The target was the DUF1273 domain-containing protein from Christensenella hongkongensis.

Target sequence: MYEYEKAVLSKSKHKICGLWFCEIADNKKEIIREQAVDKIENEILNGRQTFALPFLGFGNTLAFEIAMELRNKHYLSLIGVLPYPSFISSLPCPEKEFWQKAYAATDWCITADQEPCQTRDEIYRKCAKGLVSACKQFIIGYTGMPNMPTFEFIQAAQKEPLAFSGYITDLGK

Starting binder: MPVVLERKDGSELIIDVSMFSELLGKSEDEIAKLIIERLKEKGIDPEEATHKDVYKALFEIAAE

Folding the sequences together gives this model.
Amino acid sequence: MYEYEKAVLSKSKHKICGLWFCEIADNKKEIIREQAVDKIENEILNGRQTFALPFLGFGNTLAFEIAMELRNKHYLSLIGVLPYPSFISSLPCPEKEFWQKAYAATDWCITADQEPCQTRDEIYRKCAKGLVSACKQFIIGYTGMPNMPTFEFIQAAQKEPLAFSGYITDLGK
Amino acid sequence: MPVVLERKDGSELIIDVSMFSELLGKSEDEIAKLIIERLKEKGIDPEEATHKDVYKALFEIAAE
């Protein structure tokens, strides 16, 4: 993350809500969409109109789609989180095409680190670090048991109890 | 209230600036003026600016 971004975000984290979704089974997506919409609208009612999400994983494609659906209704802002600057260009299709379009549609994109990484676990940890550094509130979507990257993110966010004021949403079992 | 920039084709670029308005202690109208000034300093026509051009200007203003 660039120094000018760190300077701004350290003072504005309370205005930004992070979104992080596990991959969701197709038969659960409508229920999760309904619950996510309710929680995002509640954040907007509480004065948080800026949302951040990692440009990583199939679960977060759903989070992005939901946020875009609400964007014109509520004039919310979207910030993408990349693990490193060239991440999207390194992705295989069709994932690359999706996140290229998402990048073009978002208001801003921050990078957690400047150096590329090669392991999936490091990529997820960089995105988690970037999201936790930028946000004090979170909507975390999963069904049943969160996958390991999501479980690690929940633990990282909860280690900062004065900074964490979010929702951990089990959107179905 | 969002900042609204009219584009050359008559459409509107609509940007929520509530995070920056609170951070800077400035109204949306004051923020709009600062954005336009910064875009012109960067050689960017405000009627052609993208969401990212505007947000970069906002981050720069807020970091000063």
């Amino acid at each position: 993350m660039y120094e000018y971004e760190k300077a701004v975000l350290s003072k504005s984290k309370h205005k930004i809500c992070g979104l992080w979704f596990c991959e969701i089974a197709d038969n659960k997506k409508e229920i999760i969409r309904e619950q996510a919409v309710d929680k995002i609208e509640n954040e907007i009612l509480n004065g948080r109109q800026t949302f951040a999400l990692p440009f990583l994983g199939f679960g977060n494609t759903l989070a992005f789609e939901i946020a875009m659906e609400l964007r014109n209704k509520h004039y919310l802002s979207l910030i993408g989180v990349l693990p490193y600057p060239s991440f999207i260009s390194s992705l295989p299709c069709p994932e690359k095409e999706f996140w290229q379009k998402a990048y073009a549609a978002t208001d801003w994109c921050i990078t957690a680190d400047q150096e590329p990484c090669q392991t999936r676990d490091e990529i997820y940890r960089k995105c988690a670090k970037g999201l936790v550094s930028a946000c004090k509130q979170f909507i975390i979507g999963y069904t049943g048991m969160p996958n390991m990257p999501t479980f690690e993110f929940i633990q990282a966010a909860q280690k900062e109890p004065l900074a964490f004021s979010g929702y951990i949403t089990d959107l179905g079992k | 209230m969002p900042v609204v920039l009219e584009r050359k084709d008559g459409s509107e670029l609509i940007i929520d600036v509530s995070m920056f308005s609170e951070l800077l202690g400035k109204s949306e109208d004051e923020i709009a003026k600062l954005i336009i000034e910064r875009l012109k300093e960067k050689g960017i026509d405000p009627e052609e600016a993208t969401h990212k051009d505007v947000y970069k200007a906002l981050f720069e203003i807020a970091a000063e």

All structures and outcomes here were predicted by computation, and none was tested experimentally.

## Mutant 1: D16N/Y55W

Binder D16, in a loop, hydrogen-bonded to target S77. Y55, in helix 3, also bonded to S77 and lay against target D107 and W108. The prediction was that, should D16N/Y55W be made, recognition of the target would improve, and this became the running best.

N16 kept a backbone bond to S77 and added bonds to target Q49 and the Y75 backbone. W55 gave up the tyrosine's hydrogen bond but packed against target S77, I79, D107 and W108. An amide that can donate hydrogen bonds and a broader ring could each have helped.

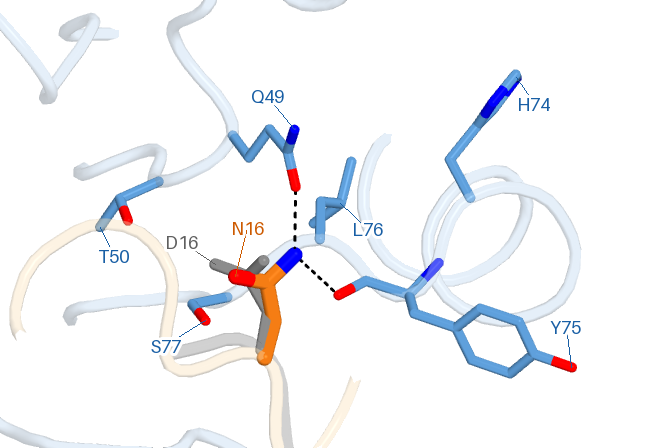
D16N, with the old side chain in gray, the new one in orange, and target residues including Q49, Y75 and S77 in blue. In every panel, a dashed line is a polar contact in that particular model; some don't hold up in repeat predictions, and the text doesn't count them.

## Mutant 2: E22W/W55S

Binder E22, in helix 1, hydrogen-bonded to target H14 and formed a salt bridge with target K15, while W55 covered the target patch around I79 and W108. The predicted consequence for complex formation was a large loss.

The mutant could not be placed reliably on the target. Losing the charge pair, the large ring or both could explain this.

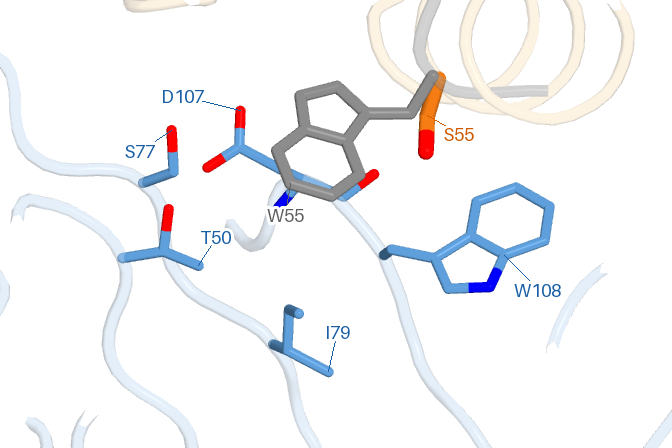
W55S, overlaid on the earlier design's pose, with target S77, I79, D107 and W108.

## Mutant 3: M19I/A32K

Binder M19, in helix 1, rested on target S12 and I16, whereas A32, in helix 2, had no consistent target contact. On this prediction, M19I/A32K would make binding stronger, and both changes joined the running best.

I19 packed against target I16, binder F20 gained contact with target V8, and K32 had no settled partner. The compact, branched isoleucine may have seated helix 1 better, although a contribution from K32 could not be excluded.

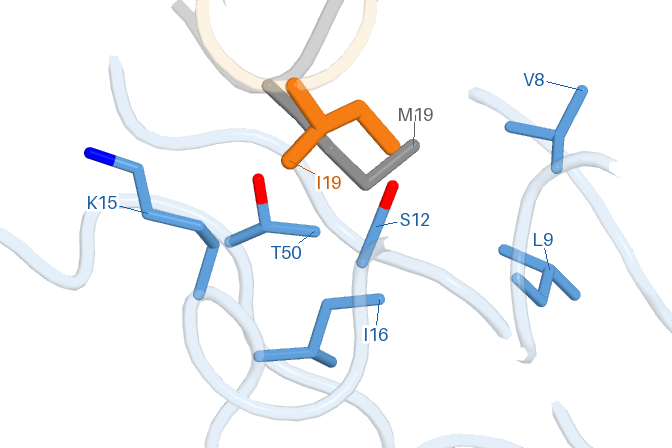
M19I with target V8, S12, K15 and I16.

## Mutant 4: I19L/K52R

Binder I19 touched target I16. K52, in helix 3, hydrogen-bonded to the backbone of target Y103 and T106 and to the T106 side chain, and lay against Y103 and W108. With I19L/K52R, predicted binding weakened, so neither change was kept.

L19 reached target S12, K15 and I16, while R52 retained the lysine's interactions and added a bond to Y103. These richer contacts did not explain the decline.

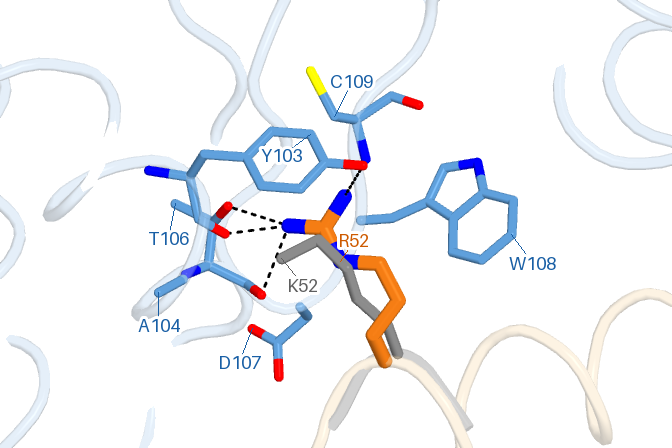
K52R with target Y103, T106 and W108.

## Mutant 5: F20K/H51N

Binder F20, in helix 1, packed against target V8, and H51, in helix 3, hydrogen-bonded to target R71 and D107. The computed outcome was a large loss of binding.

No dependable complex emerged. Lysine may have disrupted hydrophobic packing at position 20, or asparagine may have been too short to reach the histidine's partners.

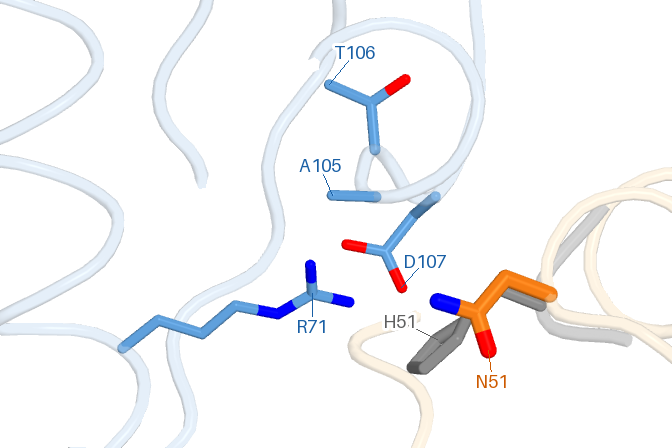
H51N, overlaid on the earlier design's pose, with target R71 and D107.

## Mutant 6: W55M

Binder W55 spanned target S77, I79, D107 and W108. Should methionine replace it, recognition was expected to deteriorate, and tryptophan stayed.

M55 touched only D107 and W108. Binder N16 also lost its backbone bond to target S77, and binder H51 its bond to target R71. This single change suggested that a broad ring supported the surrounding interface better than a thin, flexible hydrophobic chain.

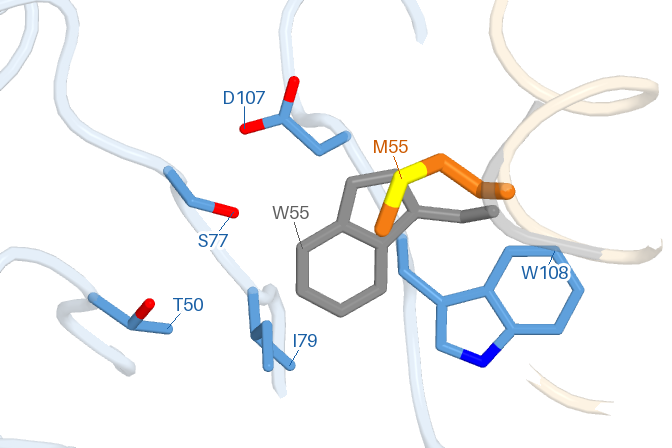
W55M with target S77, I79, D107 and W108.

## Mutant 7: K52I

Binder K52 bonded to target Y103 and T106 while packing against Y103 and W108. The modelled consequence of K52I for complex formation was a loss, so lysine was retained.

I52 kept only the W108 contact. Isoleucine has neither lysine's reach nor its amino group, which probably left the target's backbone carbonyls without a donor from the binder.

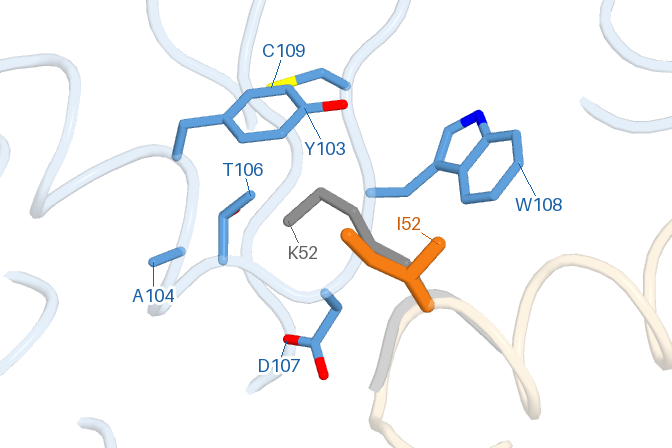
K52I with target Y103, T106 and W108.

## Mutant 8: F20M/K56D

Binder F20 touched target V8, and K56, in helix 3, lay against target Y4 and W108. On this prediction, F20M/K56D would make binding much weaker.

The binder's position became uncertain. Aspartate would shorten the side chain and bring negative charge near target E5, while methionine would remove a ring that may have braced helix 1. Either could have been responsible.

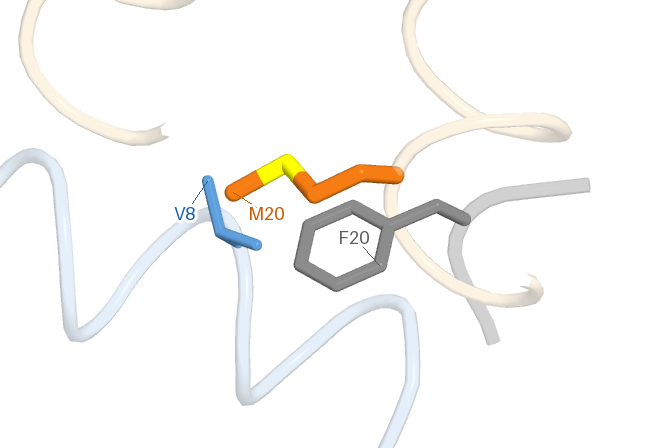
F20M with target V8.

## Mutant 9: E22R

Binder E22 hydrogen-bonded to target H14 and paired with the positive charge of target K15. With E22R, modelled binding weakened sharply.

No reliable arrangement was found. Arginine probably turned attraction to K15 into repulsion. Because this change stood alone, it also supported the idea that losing glutamate had hurt mutant 2.

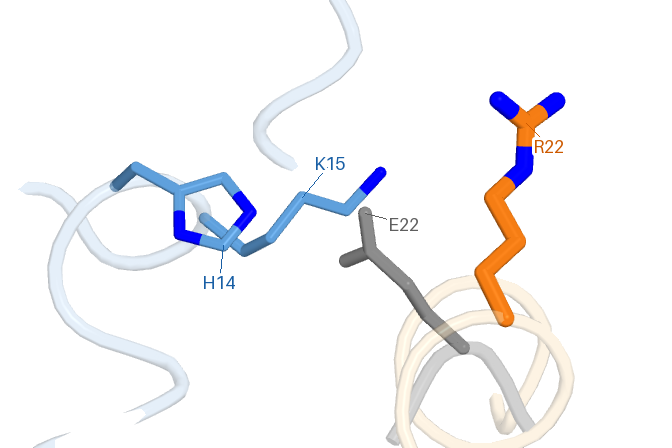
E22R, overlaid on the earlier design's pose, with target H14 and K15.

## Mutant 10: L23M/F59K

Binder L23, in helix 1, touched target V8 and K11. F59, in helix 3, nestled among target Y4, E5, V8, L9 and W108. The predicted outcome was a severe loss of binding.

The mutant had no well-defined position on the target. Burying a charge in the largely hydrophobic F59 site seemed the likelier cause, though the milder L23M was never tested separately.

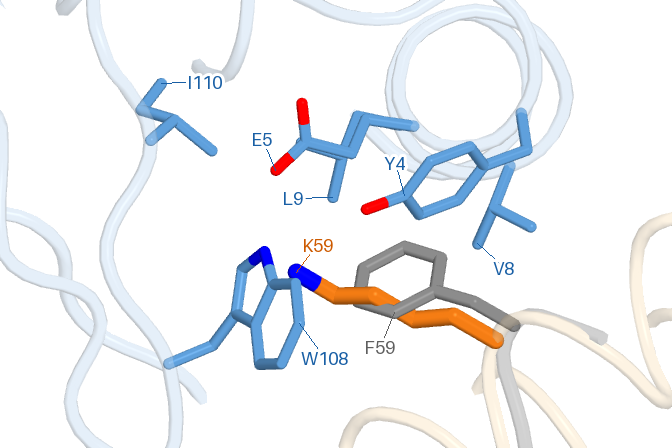
F59K, overlaid on the earlier design's pose, with target Y4, V8, L9 and W108.

## Mutant 11: H51R

Binder H51 hydrogen-bonded to target R71 and D107. Should arginine take its place, recognition was predicted to improve, and H51R entered the running best.

R51 formed a salt bridge with D107 and packed against target R71, T106 and D107. Elsewhere, binder K56 traded packing against target Y4 for a salt bridge with target E5, and binder A63 touched Y4. Arginine's reach and attraction to D107 apparently outweighed the nearby positive charge of R71.

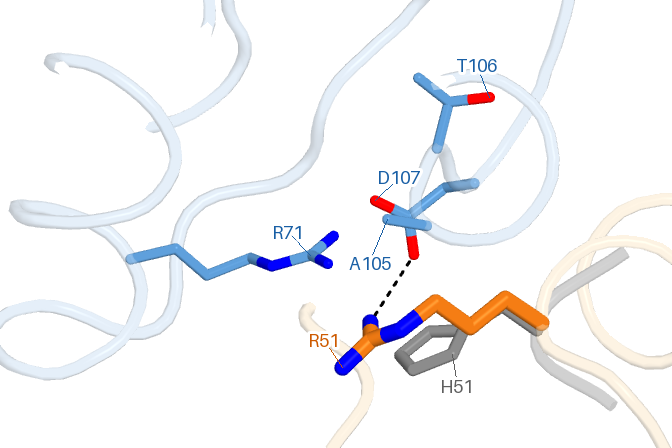
H51R with target R71, T106 and D107.

## Mutant 12: R7Q/S18D

Binder R7, in strand 1, had no lasting target contact, and S18, in helix 1, only grazed target Q49 and T50. The computed consequence for complex formation was no real difference, and the running best stood.

Q7 likewise found no partner. D18 touched Q49 and formed a salt bridge with target K15, which may have added little because binder E22 already paired with that lysine.

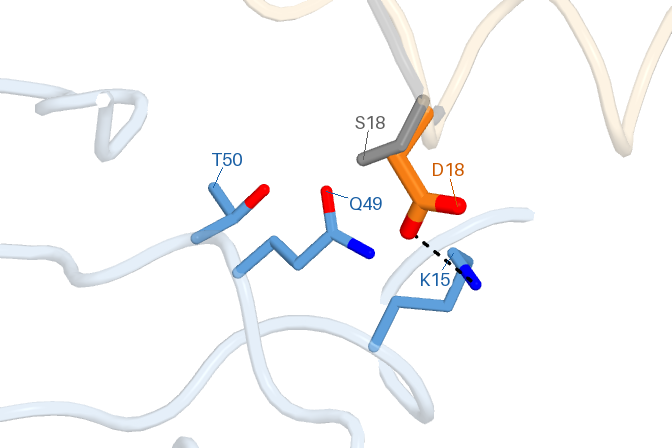
S18D with target K15, Q49 and T50.

## Mutant 13: N16G/I19A

Binder N16 bonded to target Q49, Y75 and S77, while I19 now packed against target S12, I16 and T50. On this prediction, N16G/I19A would make binding far weaker, and the pair was dropped.

G16 kept only the backbone bond to S77. A19 touched target I16 and made a backbone bond to S12, and the backbones of binder V17 and S18 bonded to Q49. These new bonds apparently could not make up for the trimmed side chains, a more flexible loop or the loss of binder K56's salt bridge to target E5.

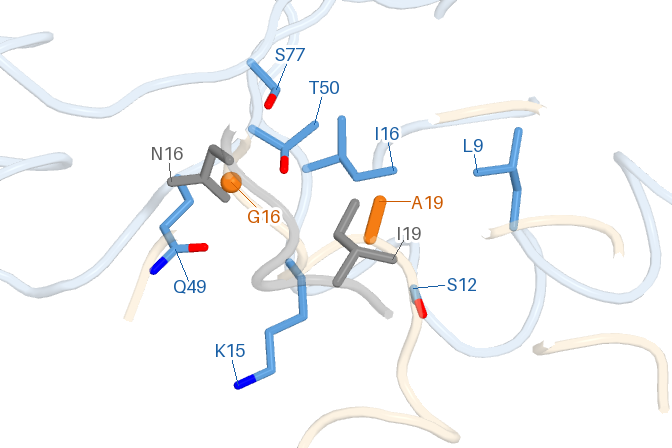
N16G/I19A with target S12, I16, Q49, T50 and S77.

## Mutant 14: I15K/A62I

Binder I15, in strand 2, brushed target D107, and A62, in helix 3, had marginal contact with target V8. With I15K/A62I, predicted binding fell steeply.

No trustworthy complex resulted, which such faint contacts did not explain. A new charge or added bulk may have disturbed the binder's own fold.

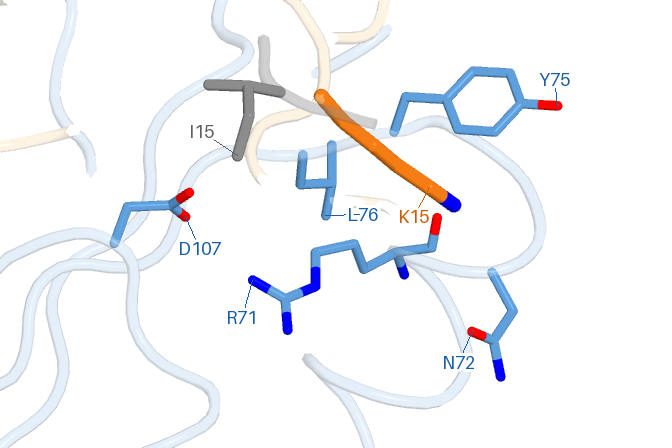
I15K, overlaid on the earlier design's pose, with target R71, Y75 and D107.

## Mutant 15: I15V/A63E

Binder I15 lay just within reach of target D107, and A63, late in helix 3, touched target Y4. The expected outcome was no real change in binding, and neither change was adopted.

V15 and E63 kept the same contacts. Valine probably preserved the strand's hydrophobic character, while the helix end seemed to have room for a charged side chain.

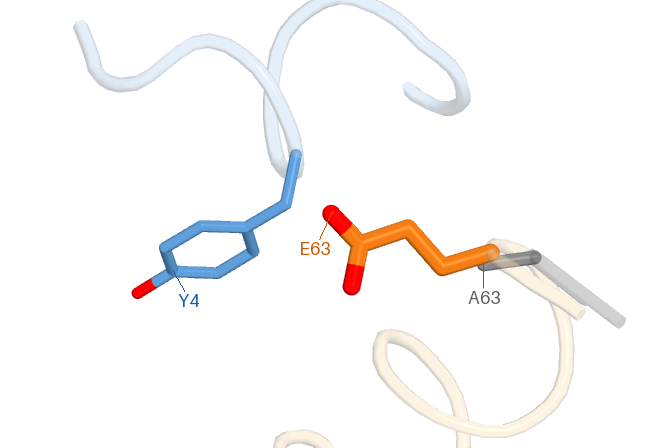
A63E with target Y4.

## Mutant 16: I19S/K52R

Binder I19 packed against target S12, I16 and T50, and K52 engaged target Y103, T106 and W108. Should both changes be made, recognition was predicted to deteriorate greatly.

The binder could not be positioned with confidence. K52R had accompanied a smaller decline in mutant 4, which pointed to the small, polar serine as a further liability. However, the new neighbor, binder R51, complicated that comparison.

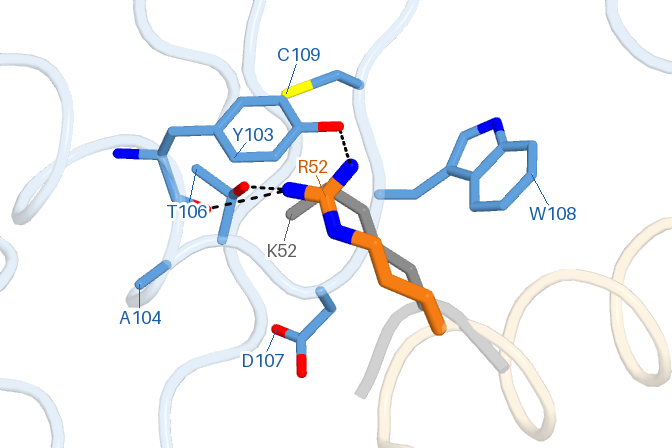
K52R with target Y103, T106, D107 and W108.

## Mutant 17: S18D

Binder S18 made only glancing contact with target Q49 and T50. The predicted consequence of S18D alone for complex formation was essentially no difference, so serine stayed.

D18 again paired with target K15 and touched Q49. At this probably exposed edge, the cost of displacing water may have cancelled the attraction.

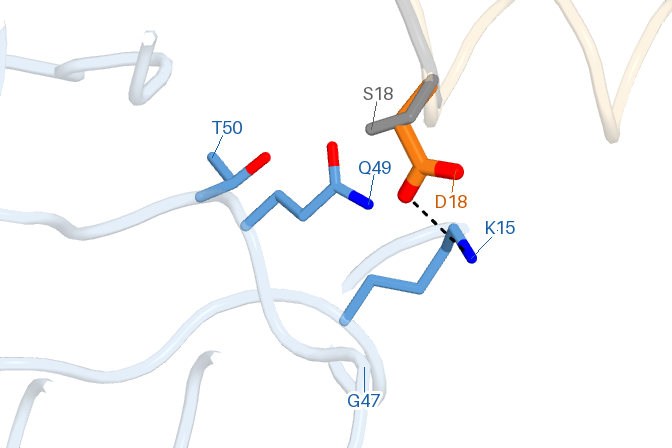
S18D with target K15, Q49 and T50.

## What the predictions favored

The best design overall was mutant 11, carrying D16N/M19I/A32K/H51R/Y55W. It had a confidently modelled interface and was predicted to bind far better than the starting design.

Final binder: MPVVLERKDGSELIINVSIFSELLGKSEDEIKKLIIERLKEKGIDPEEATRKDVWKALFEIAAE

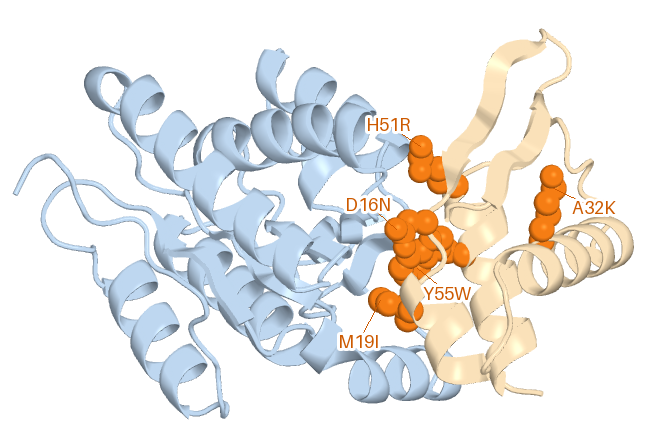
The whole final complex, with the target in pale blue, the binder in pale orange and side chains that differ from the start as orange spheres.

On binder helix 3, the predictions favored large aromatics: W55 over target I79 and W108, and F59 among target Y4, V8, L9 and W108. Long, positive side chains complemented them, with R51 paired to target D107, K52 bonded to the target backbone at Y103 and T106, and K56 paired to target E5.

On binder helix 1, they favored negative charge at 22 facing target K15, with hydrophobic I19 against target I16, and F20 and L23 against target V8. In the preceding loop, binder N16 offered an amide near target Q49 and Y75. The evidence was firmest at binder positions 22, 51, 52 and 55, where changes were tested singly.

The predictions argued against positive charge at binder position 22, a short hydrophobic residue at 52 and a slimmer side chain at 55. Paired changes also cautioned against shrinking 16 or 19, placing lysine at 15, 20 or 59, adding bulk at 62 or making 56 acidic. An extra salt bridge from position 18 brought no predicted benefit.